The target was a flavodoxin-like domain-containing protein from Bacillota.

Target sequence: MIEVIYKSKKNNKKIAKAIADELQVDAKNIKQVQDVKADILFLGCPILGGNIPEQVTRFVAQLDANKVKKVILFSANGFGTDQFTNVKAQLKEKGIIYGPVFSCKGSAFIFKNFGHPDKKDIQAAKKFAKEVLKWR

Starting minibinder sequence: QSFYEELEEDLKEFVKEIGGTKEQLEDLEELVDFLEDLKSKYSKKETLEKFKKFMIENFPGKYHDKIDKLFDKLFKRLN

Backbone model:
């Protein structure tokens, strides 16, 4: 059972929908989700100034290792890099396995990363989602 | 009107001044979420310092005088 959950109305929604479309599931806004049961949970959010949204850290705090087997993190953010060190530590403390991270640049105020996520980012997210399912 | 409500209104006016496109208004929503997170972790002064630094780092130099003036106004209200 696969769940795809995102925070944001813009960039991370696009990536979440790309992953969900590839895996033939729905992408859900984090506000719509209360109790998660999944073999693989894809979880994405924006990261501004290295900050993980409190809504996301609270959501992770409420995850149950008996219900969620693996978390795959993703983010469209200003640097397009993996900035999930604290979330990974949180998952490890809870005994929840995490996998590789998908990251890409996300546009902000037309001055930063204009046009991102673009078609290449969308195709990379879909390829990433297929690769995650193939790995054991 | 509260301190953070004033900041949000000033940010909204700022975004309208730089273009106010639909995409920029969606970006404002993420910026307000970021402000809410900083507010939950830090004092008013530390929140303003971190938020101003973020804006300077992410906006072109031609807007830095406006950003400085916005935050100078807010820093004065702390005293």
């Amino acid at each position: 059972m696969i769940e795809v959950i995102y925070k944001s109305k813009k960039n991370n929604k696009k990536i979440a929908k790309a992953i969900a479309d590839e895996l033939q599931v729905d992408a859900k806004n984090i506000k719509q989700v209360q109790d998660v049961k999944a073999d693989i949970l894809f979880l994405g959010c924006p990261i501004l100034g290295g900050n993980i949204p409190e809504q996301v850290t609270r959501f992770v705090a409420q995850l149950d290792a008996n219900k969620v087997k693996k978390v795959i993190l993703f983010s469209a953010n200003g640097f397009g890099t993996d900035q999930f060190t604290n979330v990974k530590a949180q998952l490890k403390e809870k005994g929840i396995i995490y996998g590789p991270v998908f990251s890409c640049k996300g546009s902000a105020f037309i001055f930063k990363n204009f046009g991102h996520p673009d078609k290449k980012d969308i195709q990379a997210a879909k390829k990433f989602a297929k690769e995650v399912l193939k790995w054991r | 009107q509260s301190f953070y409500e004033e900041l949000e209104e000033d940010l909204k006016e700022f975004v309208k001044e730089i273009g106010g496109t639909k995409e920029q208004l969606e970006d404002l929503e993420e910026l307000v979420d970021f402000l809410e997170d900083l507010k939950s972790k830090y004092s008013k002064k530390e929140t303003l310092e971190k938020f101003k630094k973020f804006m300077i780092e992410n906006f072109p130099g031609k807007y830095h005088d406006k950003i400085d003036k916005l935050f100078d106004k807010l820093f004065k209200r702390l005293n």

All structures and effects on binding described here were computed, not measured.

## Round 1: Q24R and D27T

Introducing Q24R and D27T into helix 2 of the starting binder, the first template, was predicted to weaken binding. Both original residues had rested against target F109, and D27 had also hydrogen-bonded to its backbone and formed a salt bridge with target K10. The variant could not be placed reliably, so its contacts were unknown.

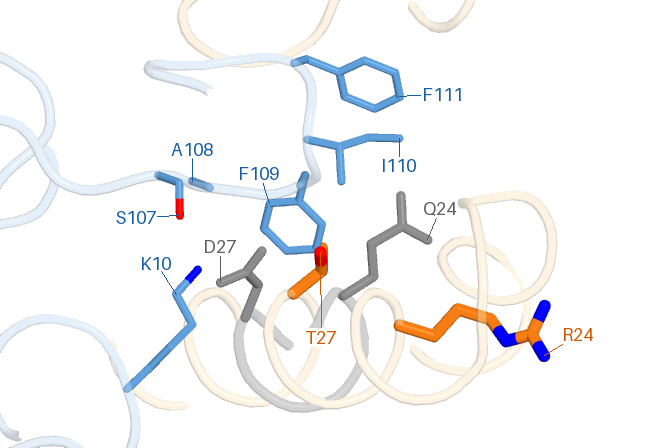
D27T and Q24R overlaid on the earlier pose near target K10 and F109, with old side chains gray, new ones orange and target residues blue. The close-ups each come from a single predicted structure, whose polar contacts are dashed; a bond that most other predictions lack is treated as absent in the text.

## Round 2: E29Q and E30L

The calculation disfavored the helix 2 pair E29Q and E30L. In the template, E29 formed a salt bridge with target K9, and E30 a hydrogen bond with target S8. No dependable pose emerged, but glutamine lacks the charge for the first interaction and leucine the polar atoms for the second.

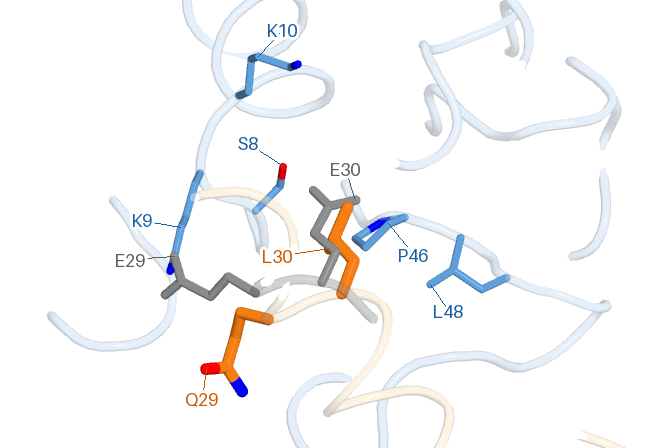
E30L and E29Q beside target S8, K9 and K10.

## Round 3: V15M and D37L

Predicted affinity decreased with V15M in helix 1 and D37L in helix 2. V15 had only grazed target F109, whereas D37 had hydrogen-bonded to target N51 and the backbone of target E54. Losing those bonds was a plausible cost, though the variant's placement was uncertain and neither mutation was tested alone.

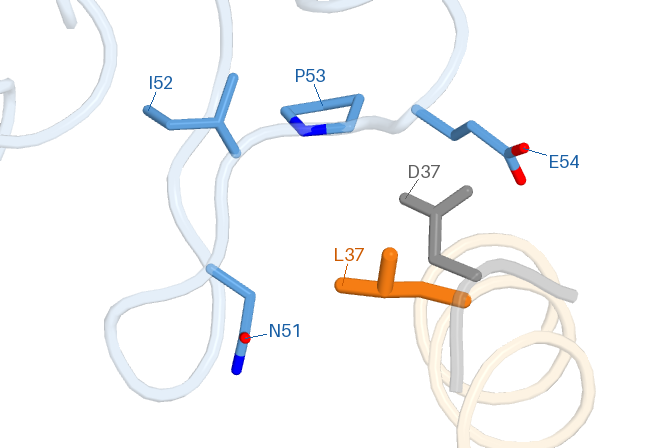
D37L with target N51, P53 and E54.

## Round 4: E23Q and F34D

E23Q with F34D, both in helix 2, gave a predicted loss. E23 had paired with target K10, and F34 had lain against target L48 and N51. No trustworthy complex was obtained, but neutralizing a salt bridge and putting a carboxylate beside a leucine could both have hurt.

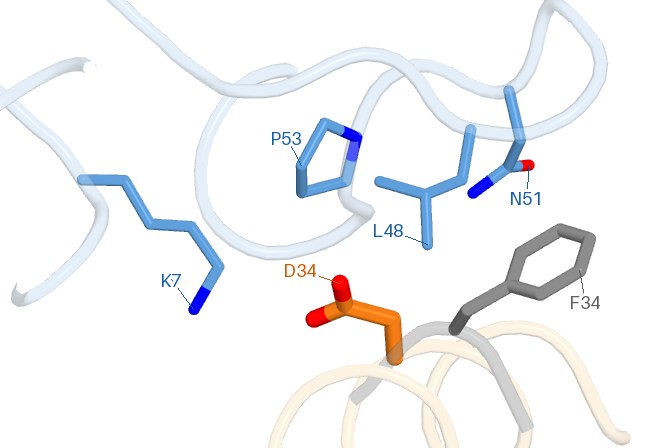
F34D superimposed on the earlier pose, near target L48, N51 and P53.

## Round 5: E23Q and D27W

Combining E23Q with D27W had a negative predicted effect. These mutations removed both helix 2 carboxylates that had paired with target K10, and tryptophan may have been too bulky where D27 approached the target F109 backbone. The binding geometry was too uncertain to check this.

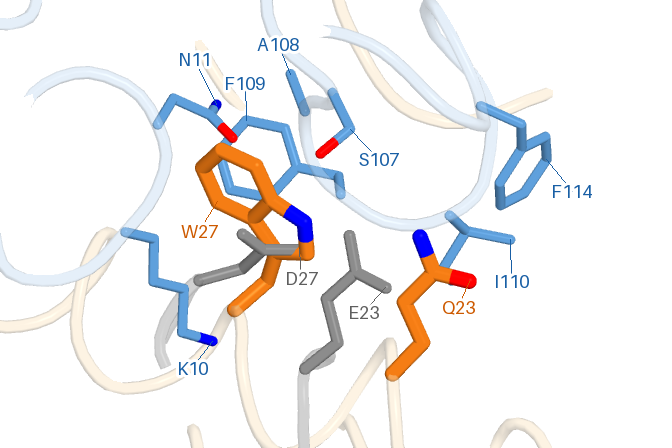
D27W and E23Q near target K10, S107 and F109.

## Round 6: E23Q and F34M

E23Q with F34M was disfavored by the calculation. Methionine kept the position facing target L48 hydrophobic, but the aromatic ring was gone, as was the charge facing target K10, and the pose was again unresolved. E23Q had never appeared alone, so its share of the blame remained open.

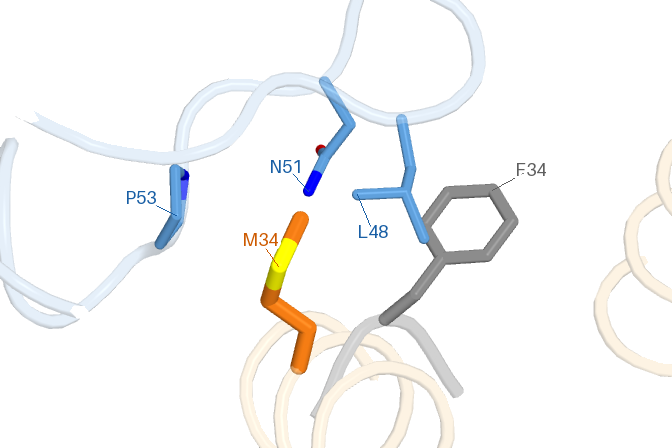
F34M laid onto the earlier pose beside target L48, N51 and P53.

## Round 7: F59A

F59A, in the loop after helix 3, was predicted to strengthen binding, and this variant became the template. F59 had touched target F109 and F111; alanine kept only F111, and the binder shifted. In helix 1, F14 now met target I110 and F111, and V15 reached target I110, while binder D27 lost its hold on target A108 and F109. Removing the ring probably let helix 1 settle onto this hydrophobic target loop.

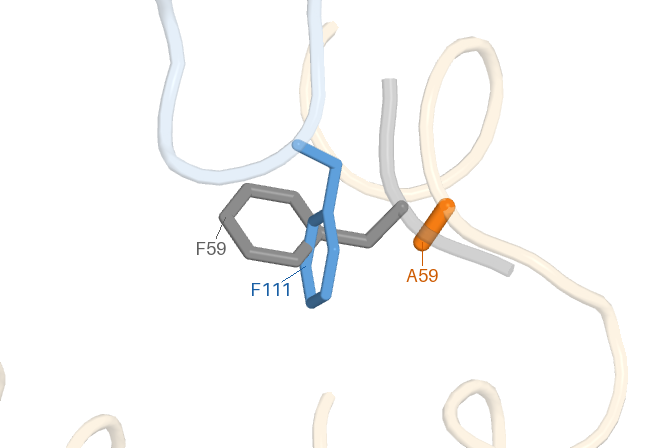
F59A beside target F111, with the old binder laid onto the new pose.

## Round 8: S40K

S40K in helix 2 lowered predicted affinity. Serine had hydrogen-bonded to target E54. Lysine made a salt bridge with that glutamate but also brought its positive charge close to target R58, and binder F51 lost contact with target F109. Repulsion and poorer packing may have outweighed the new ion pair.

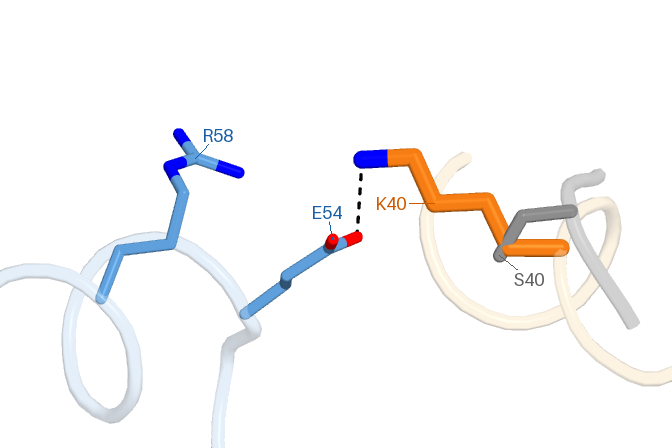
S40K with target E54 and R58.

## Round 9: D27T and L31D

D27T and L31D, a turn apart on helix 2, produced a large predicted gain, and both were carried forward. T27 gave up the salt bridge to target K10, kept a hydrogen bond to target S107 and nestled against target S107 and A108. L31 had simply leaned on target F109, whereas D31 also touched target A108 and hydrogen-bonded to the F109 backbone, much as D27 had at the start. Binder E30 gained bonds to the backbone of target K9 and N11.

A short carboxylate is a good partner for exposed backbone amides, which may explain why aspartate suited a site beside hydrophobic residues. Neither mutation was tested alone, however.

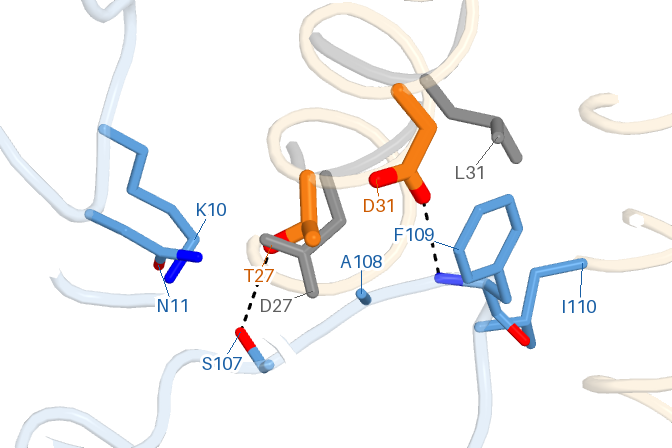
D27T and L31D near target K10, S107, A108 and F109.

## Round 10: F51Y

F51Y in helix 3 was predicted to weaken binding greatly. Either ring contacted target F109, but with tyrosine, binder T27 lost its hydrogen bond to target S107 and binder E30 its bond to the target K9 backbone. The added hydroxyl may have fitted poorly in this nonpolar patch and disturbed helix 2.

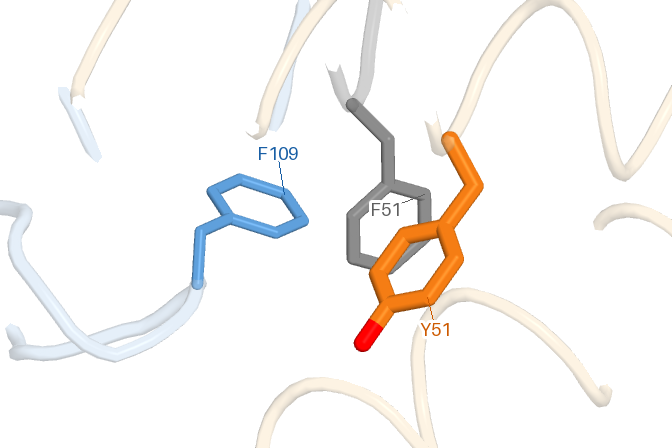
F51Y next to target F109.

## Round 11: E30L

On its own, E30L caused a large predicted loss. The glutamate had hydrogen-bonded to target S8 and the backbone of target K9 and N11, while leucine merely lay against target K9 and K10. This target loop apparently needed a hydrogen-bond acceptor, for which nonpolar contact was no substitute.

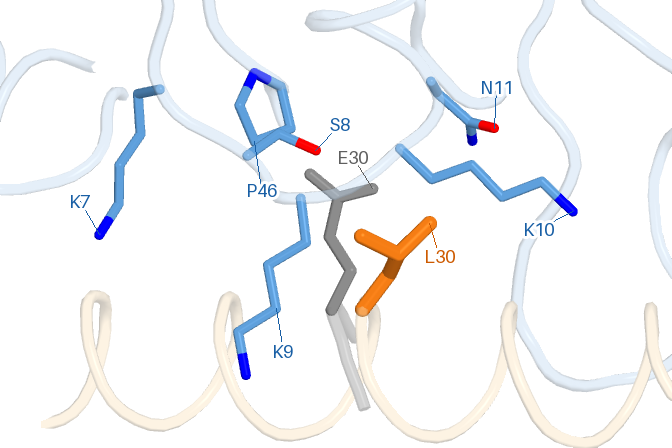
E30L beside target S8, K9, K10 and N11.

## Round 12: L38W and F51M

The calculation strongly disfavored L38W in helix 2 combined with F51M in helix 3. The two positions kept their respective target partners, N51 and F109, but binder M55 and N58 lost contact with target I110 and F111. The bulky tryptophan might have displaced the binder, although the local contacts did not explain so large an effect.

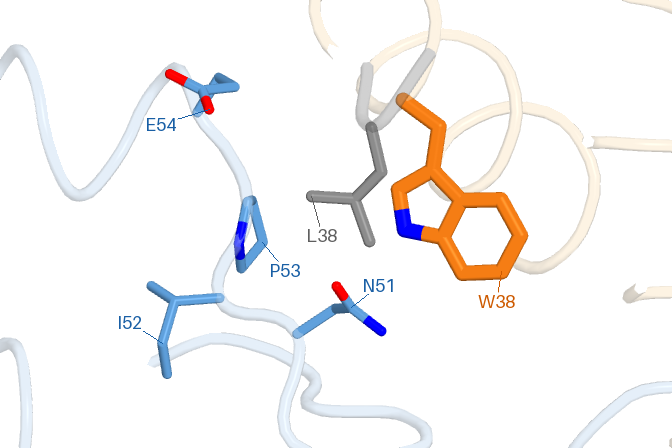
L38W near target N51, I52, P53 and E54.

## Round 13: L25E and F54A

L25E and F54A left predicted affinity essentially unchanged, and the template was retained. Position 25, in helix 2, had no consistent target contact with either side chain. In helix 3, A54 lost target L48 but still reached target F109, suggesting that the ring at binder position 54 was dispensable.

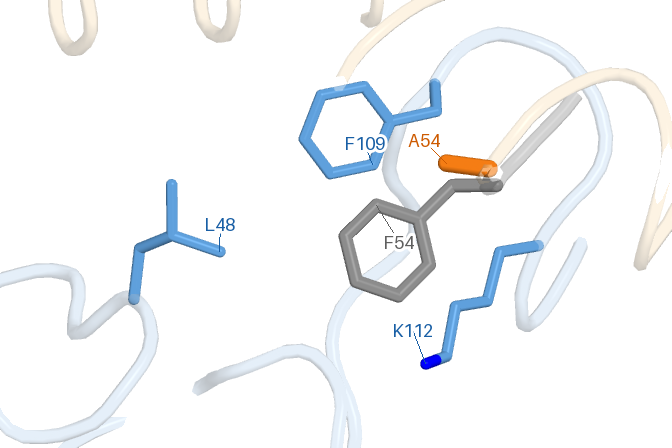
F54A with target L48, F109 and K112.

## Round 14: L38H and A59F

Predicted affinity fell sharply with L38H and the reversion A59F. Where leucine had touched target N51, histidine bonded to the target I52 backbone and met target P53 and E54. The restored F59 contacted target I110 as well as F111, but binder F14 and I18 both lost F111. The ring may have crowded out helix 1, though histidine could also have contributed.

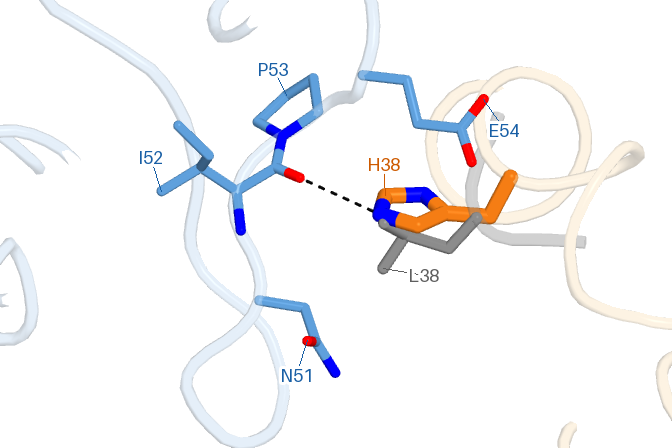
L38H alongside target N51, I52, P53 and E54.

## Round 15: Q24A and D33S

The predicted effect of Q24A with D33S, both in helix 2, was negative. Q24 had bonded to the target I110 backbone and lain against target I110 and F114; alanine only brushed F114. S33 still touched target K9 but lacked the aspartate's salt bridge to target K7. Either loss could have been responsible.

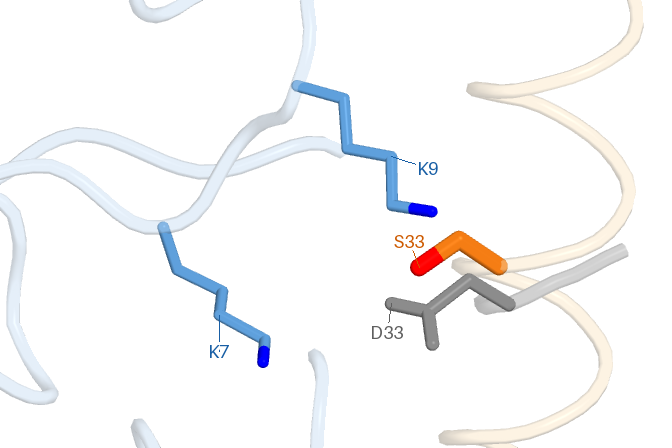
D33S near target K7 and K9.

## Round 16: A59F and D68N

Pairing A59F with D68N led to a large predicted loss. Position 68, in helix 4, made no lasting target contact before or after. F59 again added target I110, while binder F14, I18 and M55 all lost target F111. Together with rounds 7 and 14, this suggested that a small residue at 59 left room for several others to gather around that target ring.

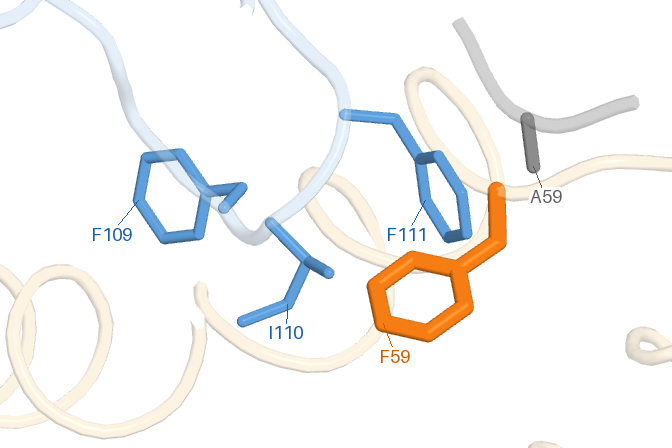
A59F with target F109, I110 and F111.

## Round 17: D33W

D33W was predicted to weaken binding. Tryptophan spread across target K7, S8 and K9 but gave up the salt bridge to K7. Since the much smaller serine in round 15 had lost the same interaction, charge seemed to matter more here than surface covered.

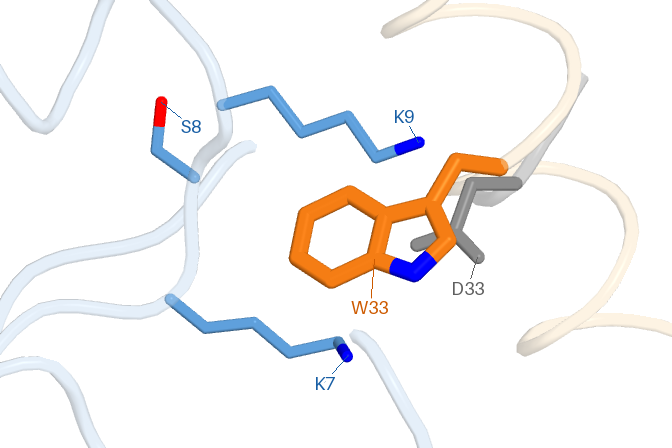
D33W beside target K7, S8 and K9.

## Round 18: T27D and L38N

The calculation was about neutral on T27D with L38N, and neither was kept. D27 regained the salt bridge to target K10 and still bonded to target S107, but lost target A108. N38 exchanged contact with target N51 for a hydrogen bond to the target I52 backbone. Unless the two effects cancelled, threonine at 27 was not essential, hinting that D31 had mattered more in round 9.

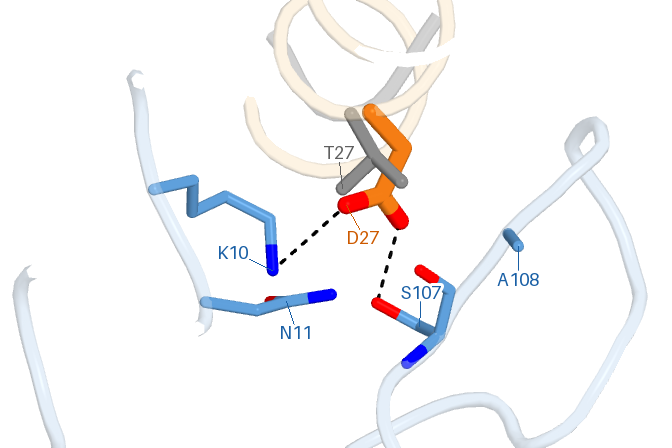
T27D near target K10, S107 and A108.

## Round 19: F51M and F54G

F51M and F54G in helix 3 were favored by the calculation, and both entered the template. M51 kept the contact with target F109 and added target I110, while G54 lost target L48 and scarcely reached F109. Binder T27 and L28 also closed onto target I110, and binder D31 gained a hydrogen bond to its backbone.

Removing two rigid rings may have let the target loop sit closer, though neither mutation could be credited alone. The result also made L38W the likelier culprit in round 12.

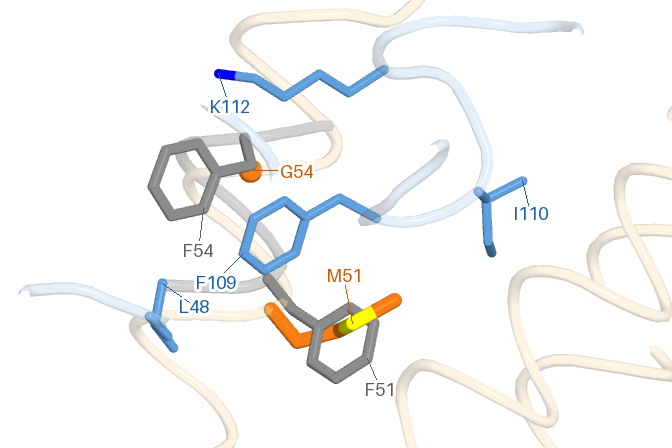
F51M and F54G with target L48, F109 and I110.

## The final design

The round 19 variant ranked best overall, with a large predicted gain over the start and a confidently modelled interface. It carried D27T, L31D, F51M, F54G and F59A.

Final sequence: QSFYEELEEDLKEFVKEIGGTKEQLETLEEDVDFLEDLKSKYSKKETLEKMKKGMIENAPGKYHDKIDKLFDKLFKRLN

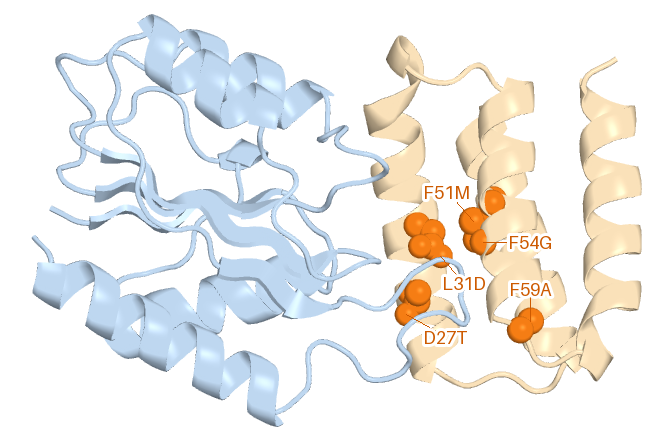
The final complex, with the target pale blue, the binder pale orange and side chains that differ from the start as orange spheres.

## What the target wanted

The predictions favored a close, uncrowded hydrophobic surface around target F109, I110 and F111. Binder F14, V15, I18, L28, M51, M55, P60 and Y63 supplied it, with alanine preferred over phenylalanine at 59 and no ring needed at 54. Binder F34 covered a second patch, around target P46, L48 and P53.

Along helix 2, they favored well-placed acidic side chains: E30 for the target loop from S8 to N11, D31 for the backbone of target F109 and I110, and D33 for target K7, which binder D37 also paired with. Single mutations supported E30 and D33, whereas the case for D31 and D37 rested on paired changes. Binder position 27 accepted threonine or aspartate, each bonding to target S107.

The calculations argued against leucine at binder position 30, tryptophan at 33, lysine at 40, tyrosine at 51 and, less certainly, aromatic residues at 38. A larger side chain often added contacts of its own, yet predicted affinity fell when that came at the cost of a salt bridge or of its neighbors' grip on target F111.